The target is the Peptidase C23 domain of the RNA replication polyprotein of Citrus leaf blotch virus. Its binding site includes an acidic helix, hydrophobic side chains on nearby strands, and adjoining loops.

Target sequence: YKNTCLINAFSKAMKRSKQAIIAKLKTVNSPFWSRYLSEGNGGSIEDCQSACEALDVTVDLNVNGKCVVLGKGALRISMALRNNHFSVIN

The binder is an antibody Fv that starts as: VH: EVQLVQSGAEVKKPGSSVKVSCKASGGSFRYLKISWVRQAPGQGLEWMGVIIQFLRYINYAQKFQGRVTITADESTSTAYMELSSLRSEDTAVYYCARVRLRGSGSYFDYWGQGTLVTVSS VL: NFMLTQPHSVSESPGKTVTISCTRSSGGVGNYSVQWYQQRPGSAPTTVIYESRKRPSGVPDRFSGSIDSSSNSASLTISGLKTEDEADYYCQSTEGFFTEIVFGGGTKLTVL

In silico complex, binder last:
């Protein structure tokens, strides 16, 4: 798979396997997430928002020192987007 | 397929305001994210500001801060740009463009047809 | 803040290759996405390159984008030049998400 850093971040933060994360995303929109995983484009903030909706989580995302809130789920995750790379903040 | 359709041309007097609309339709237009860019006759492109509705984020170019107001209506997938205290140098074609938040910064993938605003005394 | 500097005009014959430069005044050009927009007379801009090297669907592969860190510049290269490529070309970049969007001054391409 390509575009794995967003999936890896959710896998780490939610303590679930990448395959479990991918399976959940695909139950919501298989064509989109199958295409996303096959392309080498890197993640977008929109992709992170779509993932939050599918995974039913909230992400506090730090981008260039600015924090934005994605999703509306009960589980909250802190992430950073730096140099086109998503990572977890603890 | 994403389409951005703007309101029609306007003629305004100095000191007045103009409000231009930009309706998004088609394609995978899931989140309303619209930037406004203007182009004076014979000149280059000039960024005015952006609204990213799902982030509750609005940012204005410093040059237009205090004169520009960008709003959106998610229910109609329409963004609006209002420019106040118009001057003759505000005569330009005003474009809306869909914003992508991908890679290492913001960019535009679809553009509206443009709205000519003429400011004349 | 930073600036993007483009040549005012370039010209080349049909079938040849032209390169349009876009020099960034500060910050590494490779650290931020560079976009290229084509604008034909009387028309709205269209995106021909995004994320420095990528083409939207429908843009011919004779359009390509590149980065040169040594000159801190991006380039749009159009090979197999056609008369319909005659247009104004603008580069665009940022200092990351949620920052001001900056355009280059534009380059008029003439196909002779």
């Amino acid at each position: 798979y390509k575009n794995t850093c967003l999936i890896n971040a959710f896998s780490k933060a939610m303590k679930r396997s990448k395959q479990a994360i991918i399976a959940k995303l695909k139950t919501v929109n298989s064509p989109f997430w199958s295409r996303y995983l096959s392309e080498g484009n890197g993640g977008s903030i929109e992709d992170c928002q779509s993932a939050c909706e599918a995974l039913d989580v909230t992400v506090d995302l730090n981008v260039n020192g600015k924090c934005v809130v994605l999703g509306k789920g009960a589980l909250r995750i802190s992430m950073a987007l730096r140099n086109n790379h998503f990572s977890v903040i603890n | 397929e994403v389409q951005l359709v703007q309101s029609g041309a306007e003629v305004k007097k100095p000191g007045s305001s103009v409000k231009v609309s930009c309706k998004a339709s088609g394609g995978s237009f899931r989140y309303l994210k619209i930037s406004w860019v203007r182009q004076a006759p014979g000149q280059g492109l000039e960024w005015m500001g952006v609204i990213i509705q799902f982030l509750r984020y609005i940012n204005y170019a410093q040059k237009f801060q205090g004169r520009v107001t960008i709003t959106a209506d998610e229910s109609t997938s329409t963004a609006y740009m209002e420019l106040s205290s118009l001057r003759s140098e505000d005569t330009a074609v005003y474009y809306c463009a869909r914003v992508r938040l991908r890679g290492s910064g913001s960019y535009f993938d679809y553009w509206g047809q443009g709205t000519l605003v003429t400011v004349s005394s | 803040n930073f600036m993007l500097t483009q040549p005012h005009s370039v010209s080349e014959s049909p079938g040849k290759t032209v390169t349009i430069s876009c020099t960034r005044s500060s910050g590494g050009v490779g650290n931020y996405s560079v976009q290229w927009y084509q604008q034909r007379p009387g028309s709205a801009p269209t995106t021909v390159i995004y994320e420095s090297r990528k083409r939207p669907s429908g843009v011919p592969d004779r359009f390509s984008g590149s980065i040169d860190s040594s000159s801190n510049s991006a380039s749009l290269t159009i090979s197999g030049l056609k008369t319909e490529d005659e247009a104004d070309y603008y580069c665009q970049s940022t200092e990351g998400f949620f920052t001001e969007i900056v355009f280059g001054g534009g380059t008029k391409l003439t196909v002779l």

Binder residues carry H: for the heavy chain or L: for the light chain, and target residues have no prefix. Numbering runs sequentially along each chain and follows no antibody scheme. All structures and outcomes here are computed rather than measured.

At the start, H:R30, H:Y31, H:K33, H:R100 and H:R102 meet the helix's acidic residues, E46, D47 and E53. H:F54, H:L55, H:L101, L:F97 and L:F98 cover the hydrophobic patch of I45, V63, V68 and L70. Each step is made from, and compared with, the best design so far, called the reference.

## Step 1

Does the variant with E to F at position L:51 hold on to the target more tightly?

Result: Seemingly not; its predicted grip stays similar. Neither side chain makes steady contact from this CDR-L2 position, which may be why so large a chemical change matters so little. The starting design remains the reference.

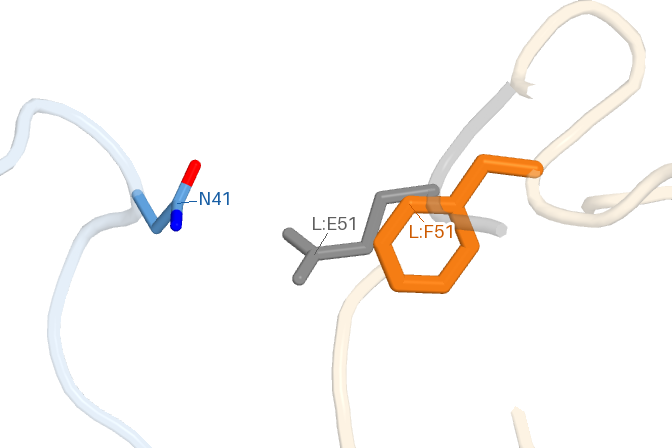
E to F at position L:51 is shown near N41, with the old side chain gray, the new one orange and the target blue. In every panel, a dashed line is a polar contact in that particular model; the discussion ignores those that don't recur across predictions.

## Step 2

What happens to binding with L to R at position H:55 and Y to E at position H:57?

Result: Predicted binding deteriorates sharply, and both are dropped. In the reference, these CDR-H2 residues lie against the target, H:L55 on I45 and V68, and H:Y57 on K66. The variant cannot be placed reliably, so its contacts are unknown. A charge beside the hydrophobic patch may be costly, though either substitution could be responsible.

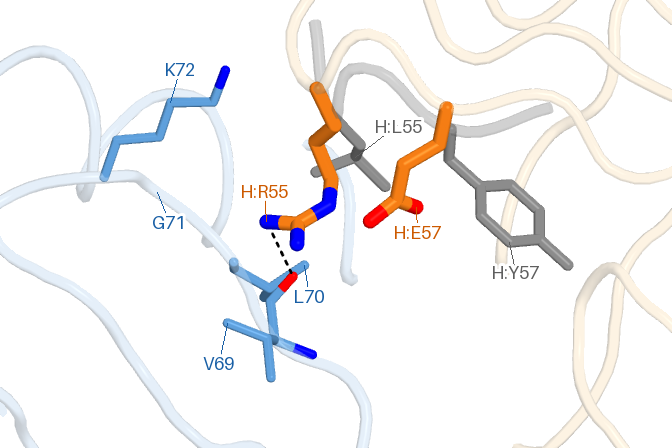
L to R at position H:55 and Y to E at position H:57 appear with V69, L70, G71 and K72, the old binder overlaid on the new pose.

## Step 3

What is the call on Y to N at position H:31 with L to K at position H:101: keep, cut or indifferent?

Result: Cut; modelled binding is far worse. H:Y31 normally rests on E46, Q49 and E53 and hydrogen bonds to S50 and E53, while H:L101 covers I45. No dependable pose emerges for the variant. Asparagine may be too small to span the helix, and lysine may be a poor partner for nonpolar I45.

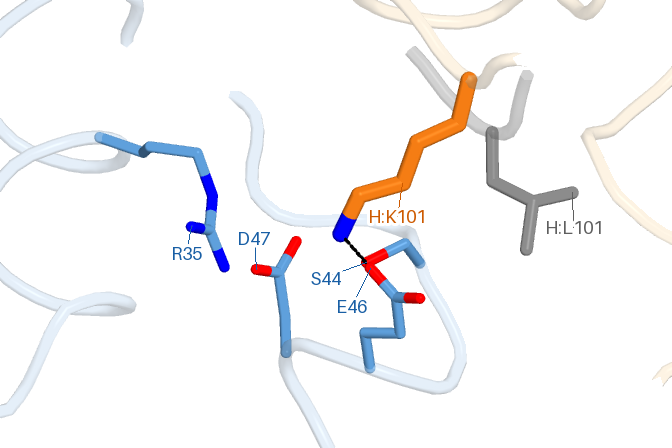
L to K at position H:101 appears with R35, S44, E46 and D47, the old binder overlaid on the new pose.

## Step 4

Were the binder to carry R to H at position H:100 and F to Y at position L:98, how would it fare?

Result: Likely on par with the reference, which stays. Histidine only grazes E46, where arginine forms a salt bridge. Tyrosine keeps the packing on K66 but gives up V63 and V68. Elsewhere H:R102 gains contact with N84 while other contacts fade. These changes do not readily explain a level outcome, but they suggest that this salt bridge is dispensable.

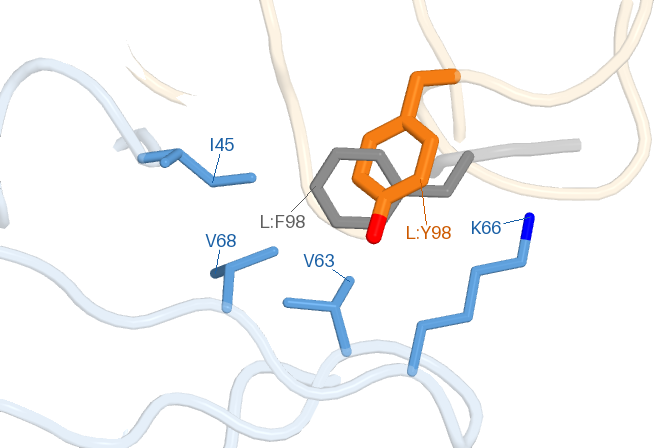
F to Y at position L:98 is shown with I45, V63, K66 and V68.

## Step 5

Does the binder hold on more tightly with R to N at position H:100, L to T at position H:101 and F to E at position L:98?

Result: Seemingly not; its predicted grip loosens greatly, and none is kept. The old residues supply a salt bridge to E46 and packing on I45, V63, K66 and V68. The new arrangement is uncertain. Removing hydrophobic surface while making the binder more negative plausibly suits neither the patch nor the acidic helix.

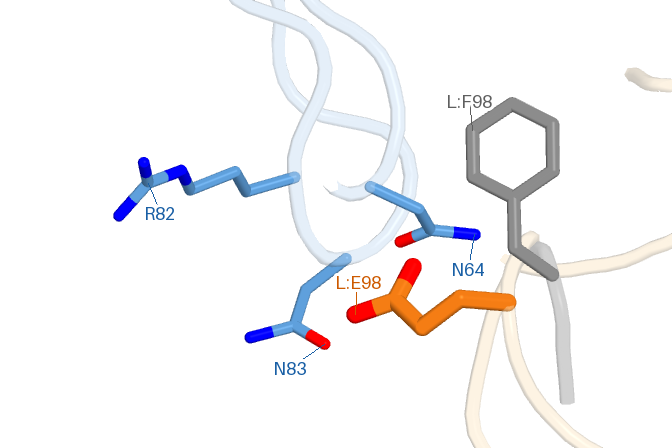
F to E at position L:98 appears with N64, R82 and N83, the old binder overlaid on the new pose.

## Step 6

What happens to binding with L to W at position H:55, L to N at position H:101 and F to Y at position L:98?

Result: Binding is expected to deteriorate, so the reference stands. All three original residues sit on the hydrophobic patch, and their replacements cannot be located with confidence. Since L:Y98 is tolerated in step 4, suspicion falls more on the bulky tryptophan or on the polar asparagine, each replacing a leucine that touches I45.

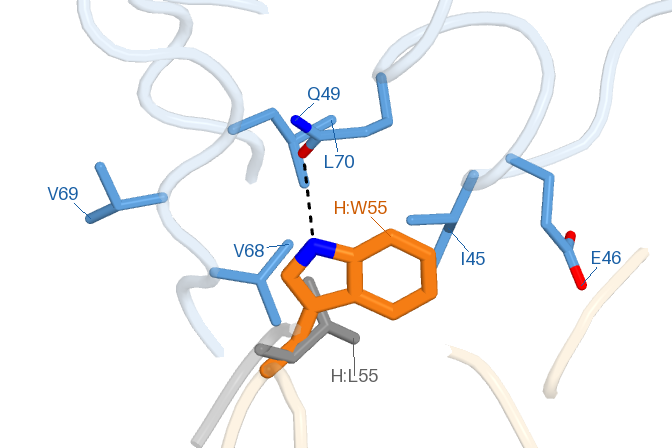
L to W at position H:55 is shown with I45, E46, Q49, V68, V69 and L70.

## Step 7

Keep, cut or indifferent: what is the call on L to Y at position H:55 with F to Q at position L:97?

Result: Cut; computed binding worsens greatly. In the reference, H:L55 touches I45 and V68, and L:F97 touches V63. The variant has no trustworthy pose to compare. Both substitutions bring polar groups to nonpolar contacts, a possible cause that cannot be assigned to either alone.

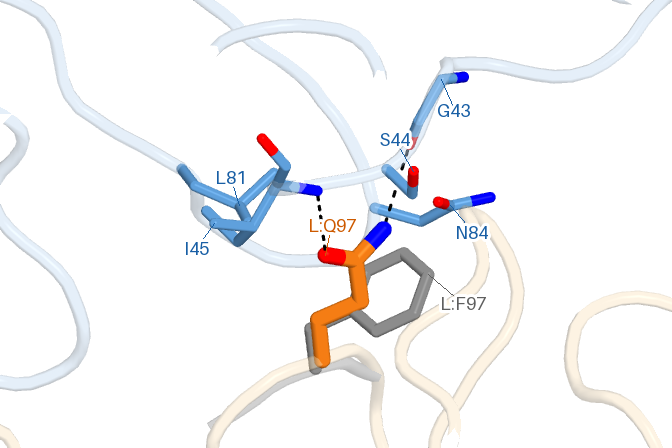
F to Q at position L:97 appears with G43, S44, I45, L81 and N84, the old binder overlaid on the new pose.

## Step 8

How would the binder fare with Y to W at position H:31 and K to R at position L:54?

Result: Likely level with the reference, and neither is carried forward. Tryptophan retains the packing and hydrogen bond with E53 but loses tyrosine's contacts with E46, Q49 and S50. Arginine hydrogen bonds to N41, which lysine only brushes. The gain may offset the loss, or both may be minor.

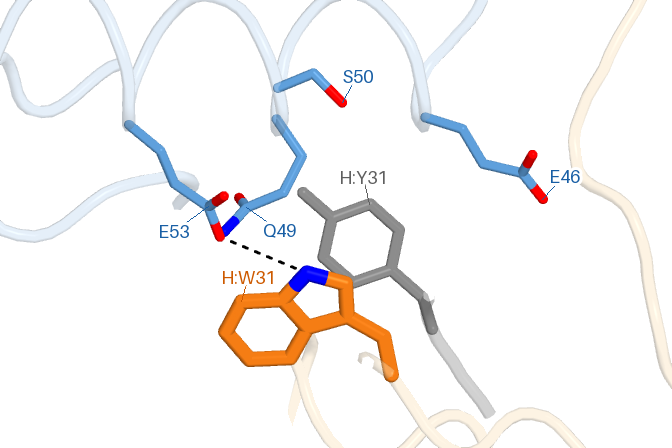
Y to W at position H:31 is shown with E46, Q49, S50 and E53.

## Step 9

Is the target held more tightly with L to N at position H:101, R to Q at position H:102 and S to L at position H:104?

Result: Seemingly not; the predicted grip is far looser, and the reference stays. H:R102 originally lies against N41, hydrogen bonds to the G42 backbone and forms a salt bridge with D47. H:L101 covers I45, and H:S104 has no steady partner. The variant's placement is unresolved, but losing both a charge and a hydrophobic contact from CDR-H3 could explain the decline.

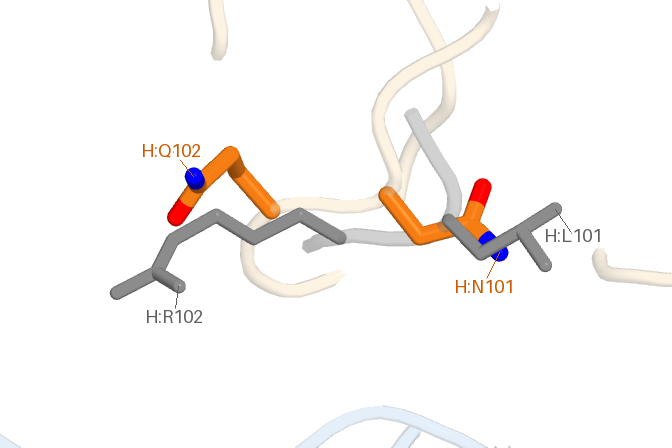
R to Q at position H:102 and L to N at position H:101 appear with the old binder overlaid on the new pose and no target residue near enough to draw.

## Step 10

What happens to binding with Y to N at position H:31, R to K at position H:100 and L to Y at position H:101?

Result: Modelled binding deteriorates steeply, and all three are discarded. The new contacts cannot be read reliably. Lysine preserves the charge that pairs with E46, so the likelier causes are losing the H:Y31 ring from the helix or crowding I45 with a tyrosine.

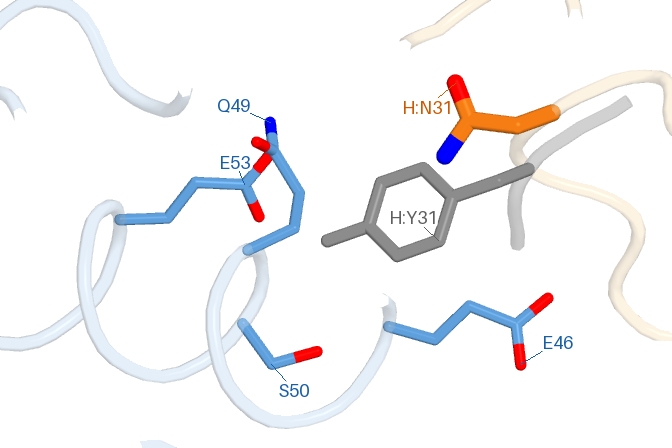
Y to N at position H:31 is shown with E46, Q49, S50 and E53.

## Step 11

What is the call on K to Q at position H:33 with G to S at position H:103: keep, cut or indifferent?

Result: Keep; predicted binding improves, and this becomes the reference. Glutamine still lies against E46, though without lysine's salt bridge. Where glycine hardly reaches N84, serine packs against L81 and uses its hydroxyl to hydrogen bond with N84 and the backbones of N83 and N84. Its own backbone bonds to N64 and N84. This network is an appealing explanation, although neither substitution is tested alone.

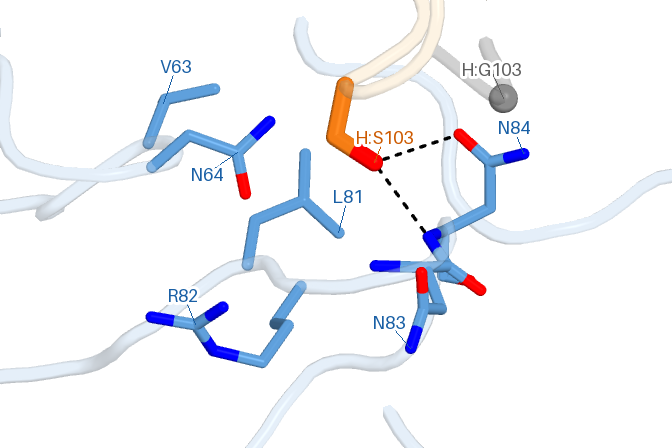
G to S at position H:103 appears with V63, N64 and L81 through N84, the old binder overlaid on the new pose.

## Step 12

Were the binder to carry S to T at position H:28 and L to I at position H:55, how would it fare?

Result: Likely worse than the reference, so neither is kept. Threonine skims N29, where serine has no steady contact. H:L55 by now only brushes V68, V69 and L70, and isoleucine loses the touch on V68. Its branching close to the backbone may fit less well, but contacts are also gained elsewhere, and the decline has no clear explanation.

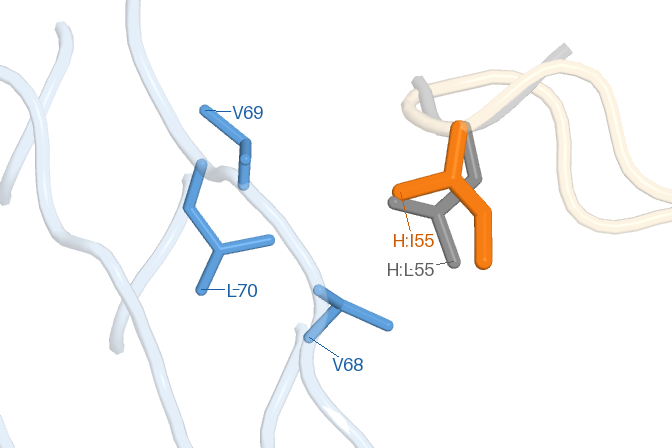
L to I at position H:55 is shown with V68, V69 and L70.

## Step 13

Does the variant with R to S at position H:30 hold on more tightly?

Result: Seemingly yes; its predicted grip is slightly tighter, making it the reference. Arginine's packing and salt bridge with E53 disappear, and serine finds no steady partner. H:R100 also loses a salt bridge with D47, while H:F29 settles against F32. The smaller residue may let CDR-H1 approach that aromatic side chain.

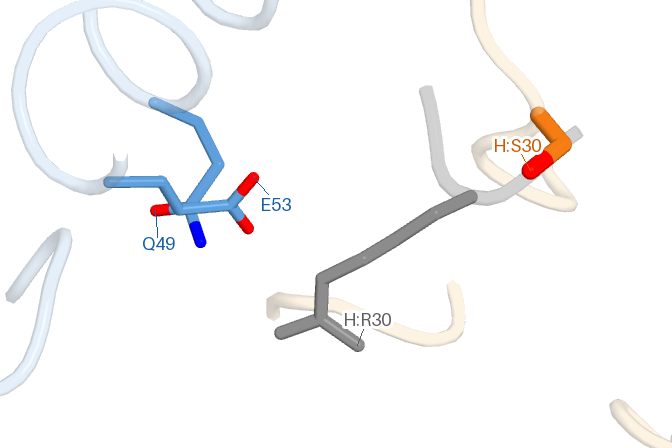
R to S at position H:30 is shown with Q49 and E53.

## Step 14

What happens to binding with S to T at position H:28, F to L at position H:29 and S to D at position H:104?

Result: Binding is predicted to improve, and all three are kept. Threonine retains the backbone hydrogen bond that H:S28 now makes to N29 and adds packing on F32, which leucine contacts as phenylalanine does. Aspartate, like serine, only grazes N84, and H:E1 gains a salt bridge with R35. A closer fit around F32 may help, but H:T28 also appears in step 12's decline and cannot take the credit alone.

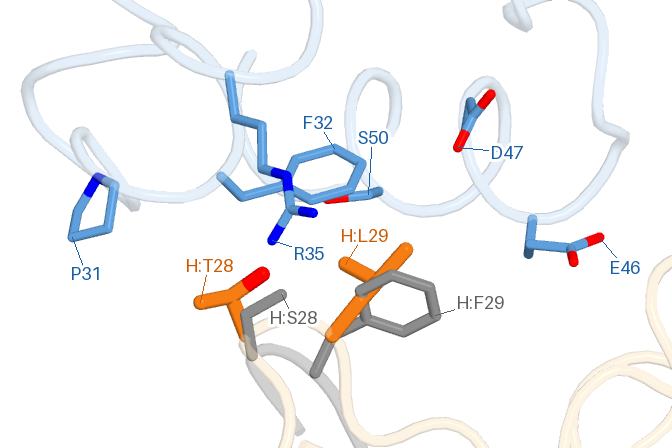
F to L at position H:29 and S to T at position H:28 are shown with P31, F32, R35, E46, D47 and S50.

## What does this target want from a binder?

The best design comes from step 14 and carries H:T28, H:L29, H:S30, H:Q33, H:S103 and H:D104. Its predicted binding is far better than the start's, with moderate confidence in the modelled interface.

Final sequence: VH: EVQLVQSGAEVKKPGSSVKVSCKASGGTLSYLQISWVRQAPGQGLEWMGVIIQFLRYINYAQKFQGRVTITADESTSTAYMELSSLRSEDTAVYYCARVRLRSDGSYFDYWGQGTLVTVSS VL: NFMLTQPHSVSESPGKTVTISCTRSSGGVGNYSVQWYQQRPGSAPTTVIYESRKRPSGVPDRFSGSIDSSSNSASLTISGLKTEDEADYYCQSTEGFFTEIVFGGGTKLTVL

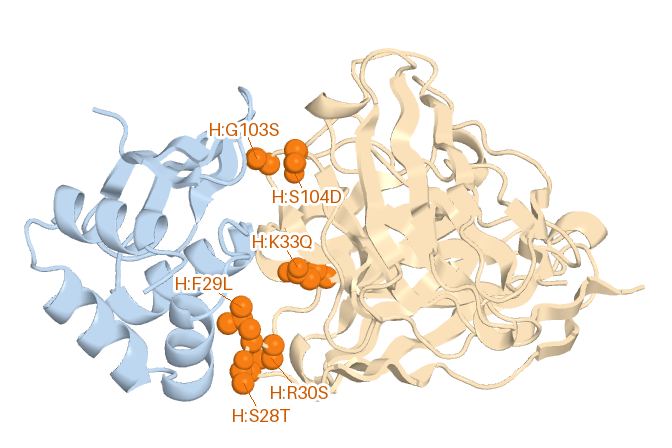
The final complex shows the target in pale blue, the binder in pale orange and the substituted side chains as orange spheres.

The predictions favor hydrophobic side chains over I45, V63, V68 and L70, supplied by H:F54, H:L55, H:L101, L:F97 and L:F98. Along the acidic helix and the loop before it, they favor an aromatic hydrogen bond donor at H:31, with H:Q33, H:R100 and H:R102 providing polar contacts. At the edges, they favor a small hydroxyl side chain at H:103 beside N83 and N84, and nonpolar contact with F32 from H:28 and H:29, next to a small residue at H:30.

Individual salt bridges seem negotiable, since those from H:30, H:33 and H:100 are each lost in a variant that fares as well or better. The changes to avoid are replacing H:L55 or H:L101, shrinking H:Y31 to asparagine, and exchanging the rings at L:97 or L:98 for polar, nonaromatic side chains. Every variant with such a change is predicted to bind worse, although each carries other substitutions too.